# Antibody Fv against an Actinomycetes YCII-related domain-containing protein

Target sequence: MTARFAYFYLMGADTARIRSSARAHAEHWRTLALADYLGGPFGDRSGGLITFRADDVRDAERMVASDPFFLEGLLDSWTLKEWAVDGAPG

Starting heavy and light variable domains, each numbered sequentially: VH: QVQLVQSGAEVKKPGSSVKVSCKTSGGTSLLYFINWVRQAPGQGPEWMGRVLLLVDYANYAQKFQGRITITADKSTSTAYMELSSLTSEDTAIYYCARGGEYGYLYILEYWGQGTLVTVSS VL: QSVLTQPPSASGTPGQRVTISCSGSSSNIGSYPVNWYQHLPGTAPKLLMSSNSNRPSGVPARFSGSKSGTSASLAISGLRSEDEADYYCASWDLSLNILVFGGGTKLTVL

Here is the predicted structure of the unmutated complex.
Amino acid sequence: MTARFAYFYLMGADTARIRSSARAHAEHWRTLALADYLGGPFGDRSGGLITFRADDVRDAERMVASDPFFLEGLLDSWTLKEWAVDGAPG
Amino acid sequence: QVQLVQSGAEVKKPGSSVKVSCKTSGGTSLLYFINWVRQAPGQGPEWMGRVLLLVDYANYAQKFQGRITITADKSTSTAYMELSSLTSEDTAIYYCARGGEYGYLYILEYWGQGTLVTVSS
Amino acid sequence: QSVLTQPPSASGTPGQRVTISCSGSSSNIGSYPVNWYQHLPGTAPKLLMSSNSNRPSGVPARFSGSKSGTSASLAISGLRSEDEADYYCASWDLSLNILVFGGGTKLTVL
Repeated sequence: MTARFAYFYLMGADTARIRSSARAHAEHWRTLALADYLGGPFGDRSGGLITFRADDVRDAERMVASDPFFLEGLLDSWTLKEWAVDGAPG
Repeated sequence: QVQLVQSGAEVKKPGSSVKVSCKTSGGTSLLYFINWVRQAPGQGPEWMGRVLLLVDYANYAQKFQGRITITADKSTSTAYMELSSLTSEDTAIYYCARGGEYGYLYILEYWGQGTLVTVSS
Repeated sequence: QSVLTQPPSASGTPGQRVTISCSGSSSNIGSYPVNWYQHLPGTAPKLLMSSNSNRPSGVPARFSGSKSGTSASLAISGLRSEDEADYYCASWDLSLNILVFGGGTKLTVL
């Protein structure tokens, strides 16, 4: 049985490097083909929210660590949490 | 309680290399960088680079590019900083440091005890 | 030679309020949060203030921080003898892609 995770992140101020890395960021998550995936940037583009299923927290952490935004140090802050769903996700 | 424990003091000759280790323990998340910061006598701290532990991916300050190598071994939770072509200007206390349990990438909440490297002939 | 500029020294008597300034540019303090470290010789640096004004657990309420434009300030009210230390500001720098520090301020309690 897999668990559900939520990855919330806020972008740093290096807009040029963020823009040049944005396609690789999107491709990273797309190629993982994760179950129950919902992800995207916030409307004001200050960061994003990515939710998905993974086998455990170590696996989820590896996925986040390999994201070009994280790897290149382009974030201001981030949070990764296992999301204990009480019923259907809303 | 996150802890960082560094290898002991070293005395080196000019032209040689030094490799300092930093073993981390405690905490629950593996999503962090280990940063390397040095402080020479009478000077402010100087950031040298960092490594993302889980994927062994390093970023270096341009000043040290070409003579620094920072690596990580996730199986032992240990980071290493190797500095080559040493001169007396490299005499300093070398610190490893990492962020807190929550992801604030530019905040160094936990520090190792420091490793004195003395470069003299 | 430090990217961030601090006064090299500051002093006060017990009970006074002391302010330590930190001046940077749009590429560092103007774009990224400022953090402050307290350094007692013979020990590791200690995170004193994070994200401009957040006080980490265990730091007395008499320490406060602020940022305006490209400058930051650390204030110590009710100065005590144990506050005698070196103080460093730090911020990420967008142009250099490094963490930059001030040269430090040696605080003496008279």

All structures and binding effects here are computed estimates that only experiments could confirm.

## Heavy CDR-H2 and CDR-H3

The first step tried heavy Y57H/Y104K, and binding to the target rose, per the model. In CDR-H2, His57 kept the tyrosine's contact with target Leu71 and its hydrogen bond to Glu72. In CDR-H3, Lys104 still lay against target Ser77 and added a salt bridge to Asp76. Light Asn97 also gained a hydrogen bond to target Arg17. The new charge pair was a plausible cause, though neither replacement was tested alone. This variant became the current lead.

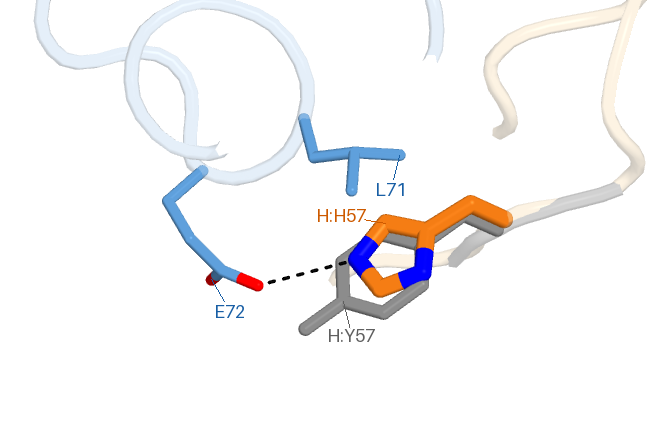
Heavy Y57H beside target Leu71 and Glu72, with the old side chain in gray, the new one in orange and target residues in blue. Here and below, any dashes link polar atoms that lie close in one sampled model; the text follows the consensus of the predictions, so the two can differ.

The heavy R50D/Y106L variant's predicted grip on the target was far looser than before. Heavy Arg50 had only grazed target Glu72 and Gly73, and heavy Tyr106 had brushed Gly73 and Leu75. Neither new residue held a steady contact, and heavy His57 lost its bond to Glu72. Reversing a positive charge near that glutamate may have been costly, but the two effects could not be separated. The pair was dropped.

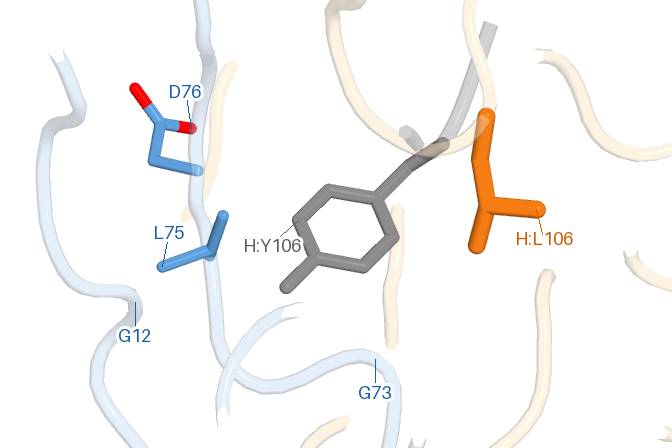
Heavy Y106L with target Gly12, Gly73, Leu75 and Asp76.

For the heavy H57R variant, binding to the target probably deteriorated. Arginine kept the contact with target Leu71 and turned the hydrogen bond to Glu72 into a salt bridge, so the contacts alone did not explain the decline. An exposed charge pair can return little once it sheds water and immobilizes a long side chain. His57 stayed.

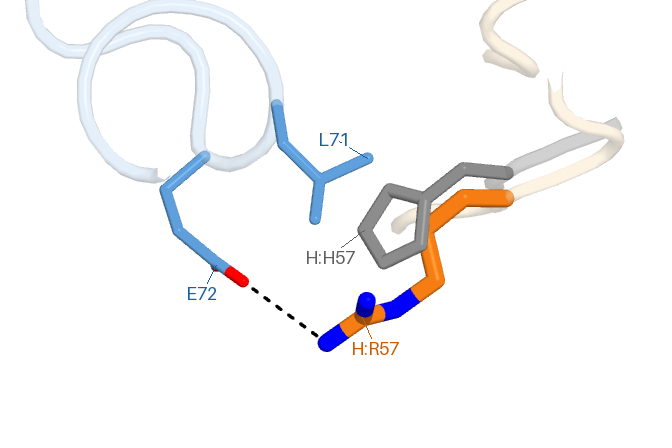
Heavy H57R with target Leu71 and Glu72.

## Heavy CDR-H1 and light CDR-L3

Heavy L31F was likely, relative to the current lead, very detrimental to binding. Leu31 had nestled among target Glu61, Val64, Ala65, Phe70 and Leu80, a largely nonpolar site between helix and strand. Phenylalanine reached Trp78 but gave up Leu80. Heavy Leu30 also lost its hold on target Arg58 and Glu61, and heavy Leu52 came away from Leu71. The ring seemed too bulky to fit without displacing its neighbours, and leucine was retained.

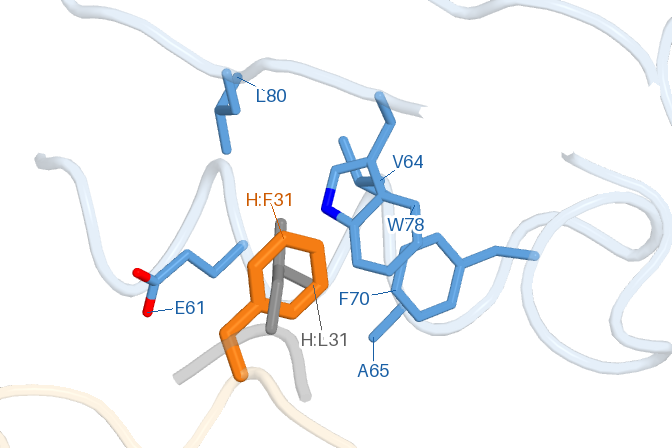
Heavy L31F among target Glu61, Val64, Ala65, Phe70, Trp78 and Leu80.

Heavy L30V/light L94N sharply lowered predicted affinity. Heavy Leu30 had rested against target Arg58 and made a backbone hydrogen bond to Glu61, whereas valine merely touched Glu61. Light Asn94 kept the leucine's contact with target Asp14. Light Tyr32 gained a bond to the Asp14 backbone, but heavy Thr28 lost its bond to target Arg58 and light Asn97 its bond to Arg17. Valine's branching next to the backbone may have disturbed CDR-H1, although the light replacement could also have contributed. Neither was kept.

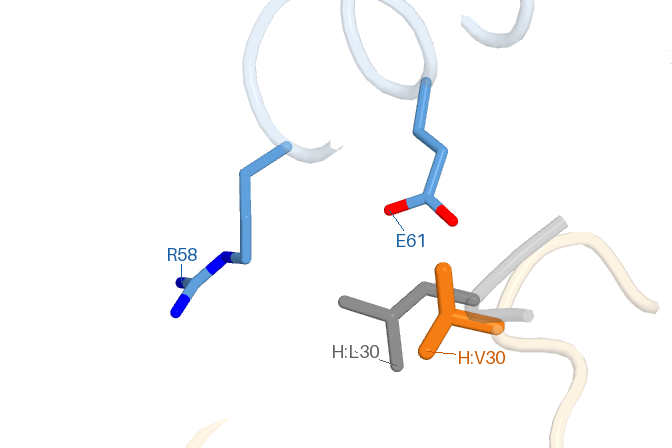
Heavy L30V with target Arg58 and Glu61.

Applied to the current lead, light L94E disfavored binding in the model. Leucine had leaned on target Asp14, while glutamate only skimmed Ala13 and Asp14. New hydrogen bonds from heavy His57 and light Tyr32 to the target backbone did not compensate. Lost packing and repulsion between the two acids were both reasonable explanations, and Leu94 remained.

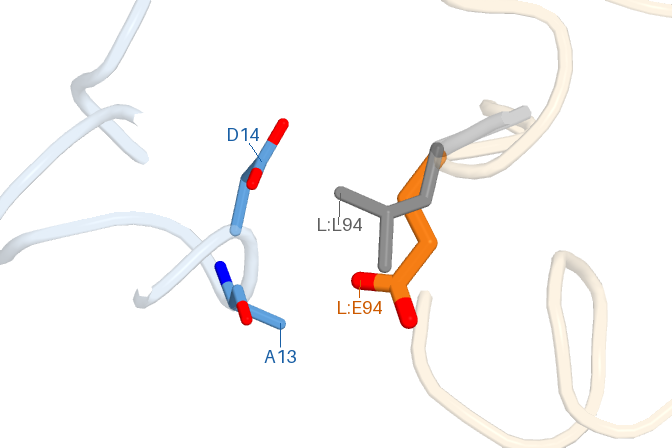
Light L94E with target Ala13 and Asp14.

The next step tried heavy F33W/light N97D, and modelled binding held steady. Heavy Trp33 extended the phenylalanine's contact with target Phe70 to Leu71, and light Asp97 converted the hydrogen bond with target Arg17 into a salt bridge. However, heavy Leu52 lost Leu71, and heavy His57 traded its bond to Glu72 for one to the Leu71 backbone. Gains and losses may have cancelled. The current lead was unchanged.

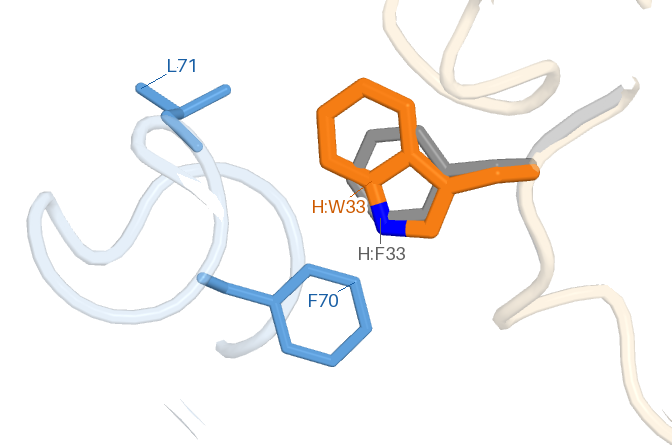
Heavy F33W with target Phe70 and Leu71.

## Heavy-chain residues around target Phe70 and Gly73

The heavy Y106N variant's computed grip was tighter than before. Tyr106 had made only glancing contact with target Gly73 and Leu75, and asparagine made no lasting contact, so no new interaction accounted for the gain. A small polar residue may have suited this CDR-H3 position better than a poorly engaged ring or the leucine tried earlier. Y106N joined the current lead.

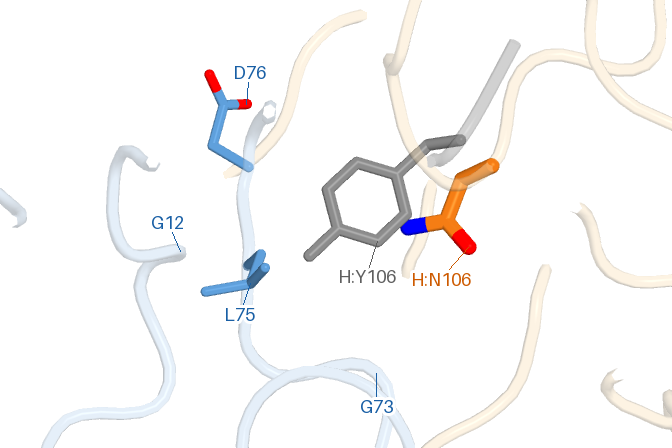
Heavy Y106N with target Gly12, Gly73, Leu75 and Asp76.

For the heavy F33L variant, binding probably weakened. Phe33 had packed against target Phe70, but leucine hardly reached Phe70 or Trp78, and heavy Leu52 again lost target Leu71. Together with the tolerated tryptophan pairing, this suggested that the position needed a broad aromatic face. Phe33 was kept.

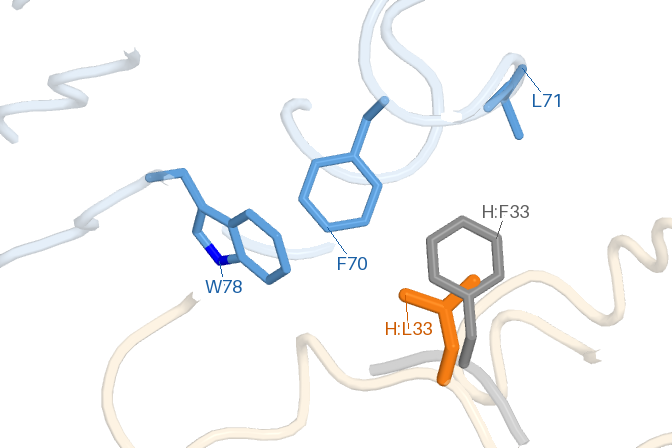
Heavy F33L with target Phe70, Leu71 and Trp78.

Heavy L52A/Y102E was likely beneficial for binding, relative to the current lead. Leu52 had contacted target Ala65, Phe70 and Leu71, while alanine only brushed Phe70. Heavy position 102 had no stable target contact as either residue. The gains appeared elsewhere: heavy Leu31 added packing and a backbone hydrogen bond with target Trp78, and light Tyr32 bonded to the backbone of target Asp14. Less bulk may have let the loops settle closer, though neither replacement could be credited alone. Both were carried forward.

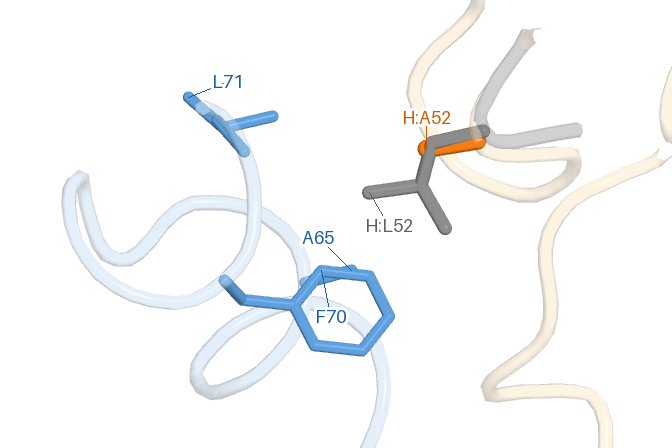
Heavy L52A with target Ala65, Phe70 and Leu71.

## The edges of the interface

Light N97W left predicted affinity essentially unchanged. By this point, light Asn97 had little contact with target Asp14 and Arg17. Tryptophan lay against both and reached Leu74, but covering charged residues with a large ring may have cost as much as the packing returned. It was not adopted.

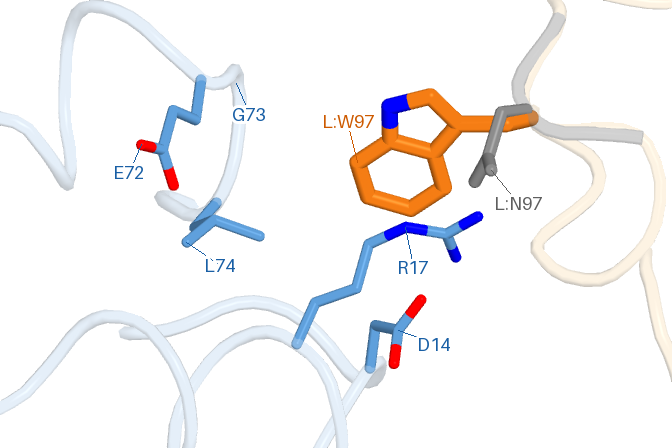
Light N97W with target Asp14, Arg17, Glu72, Gly73 and Leu74.

Applied to the current lead, heavy L30N was binding-neutral in the model. Asparagine gave up the packing against target Arg58, preserved the backbone hydrogen bond to Glu61, and added packing and a further bond to that glutamate. Heavy Phe33 also reached target Trp78. The exchange of nonpolar for polar contact appeared roughly even, and Leu30 stayed.

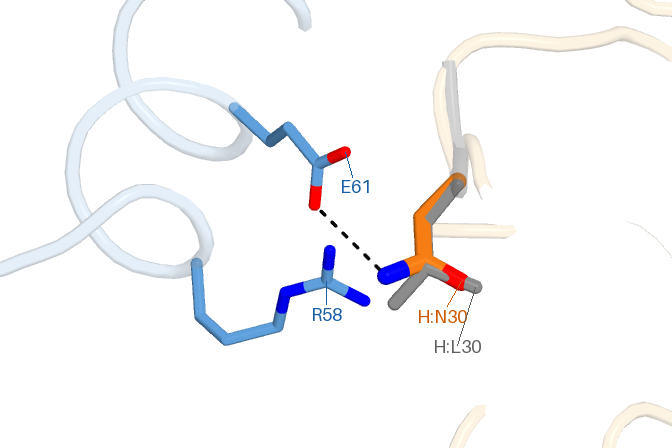
Heavy L30N with target Arg58 and Glu61.

## CDR-H2 and CDR-H1 along the target's helical face

Another step tried heavy R50Q/N59W, and binding dropped, per the model. Gln50 lacked even the arginine's faint contact with target Gly73. Trp59 swapped the asparagine's marginal contact with target Leu71 for equally marginal ones with Arg17 and Glu72. Heavy Phe33 gained target Trp78, but light Tyr32 lost its bond to the Asp14 backbone. Either the missing charge or the poorly seated ring could have been responsible, and both replacements were discarded.

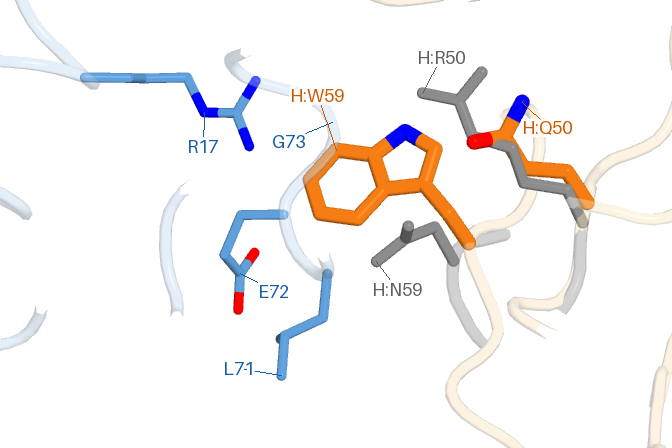
Heavy R50Q/N59W with target Arg17, Leu71, Glu72 and Gly73.

The heavy R50L/V55F variant's predicted grip was much looser than before. Phe55 broadened the valine's contact with target Ala65 to Arg62 and Ser66, while Leu50 had no steady partner. Heavy Leu30 and Phe33 gained packing, but light Tyr32 again lost its bond to target Asp14. Every variant lacking heavy Arg50 had now fared worse, suggesting a role in charge balance or loop support, although it was never replaced alone. The current lead stood.

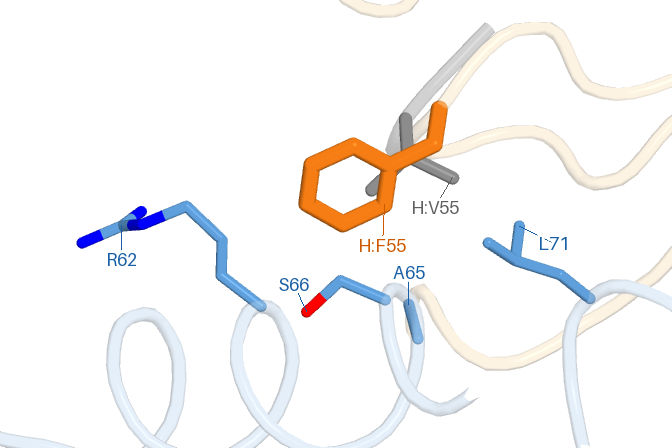
Heavy V55F with target Arg62, Ala65, Ser66 and Leu71.

For the heavy L30Y variant, binding probably persisted unchanged. Like leucine, tyrosine lay against target Arg58 and kept the backbone hydrogen bond to Glu61. Leucine, asparagine and tyrosine all preserved that bond, while the valine variant had lost it, so backbone placement seemed more important here than side-chain chemistry. Leu30 was retained.

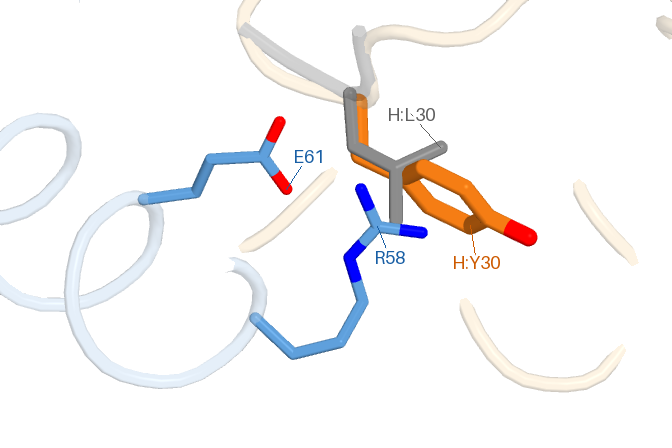
Heavy L30Y with target Arg58 and Glu61.

## The resulting complex

The best design overall carried heavy L52A/Y57H/Y102E/Y104K/Y106N and the original light chain. It was predicted to bind far better than the start, with a confidently modelled interface.

Final sequences: VH: QVQLVQSGAEVKKPGSSVKVSCKTSGGTSLLYFINWVRQAPGQGPEWMGRVALLVDHANYAQKFQGRITITADKSTSTAYMELSSLTSEDTAIYYCARGGEEGKLNILEYWGQGTLVTVSS VL: QSVLTQPPSASGTPGQRVTISCSGSSSNIGSYPVNWYQHLPGTAPKLLMSSNSNRPSGVPARFSGSKSGTSASLAISGLRSEDEADYYCASWDLSLNILVFGGGTKLTVL

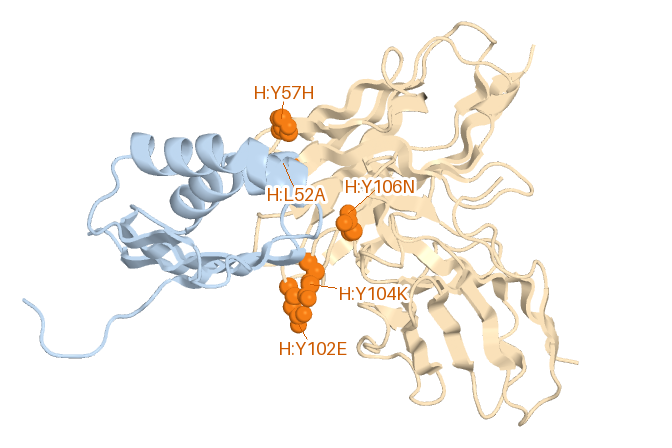
The whole final complex, with the target in pale blue, the binder in pale orange and side chains that differ from the start as orange spheres.

## What the predictions favored

The predictions favored a snug nonpolar centre. Heavy Leu31 filled the site around target Val64, Ala65, Phe70, Trp78 and Leu80, with an aromatic residue at heavy 33 against Phe70. Heavy Leu54 and Val55 covered target Ala65, and heavy His57 met Leu71.

Backbone hydrogen bonds framed this centre, joining heavy Thr28 to target Arg58, heavy Leu30 to Glu61, heavy Leu31 and Gly103 to Trp78, and heavy Leu105 to Asp76. Heavy Lys104 supplied a positive partner for Asp76, and light Tyr32 held the target's Ala13–Asp14 loop. Small, polar Asn106 was preferred over tyrosine in the heavy chain, and Ala52 with Glu102 was favored as a pair. Heavy 30 and light 97 accepted quite different side chains without predicted gain.

The predictions argued against phenylalanine at heavy 31, leucine at heavy 33, arginine at heavy 57 and glutamate at light 94. Less directly, they supported keeping heavy Arg50 and avoiding valine at heavy 30. Added bulk or an extra salt bridge did not reliably improve predicted binding, so each replacement had to be judged along with its effects on the rest of the interface.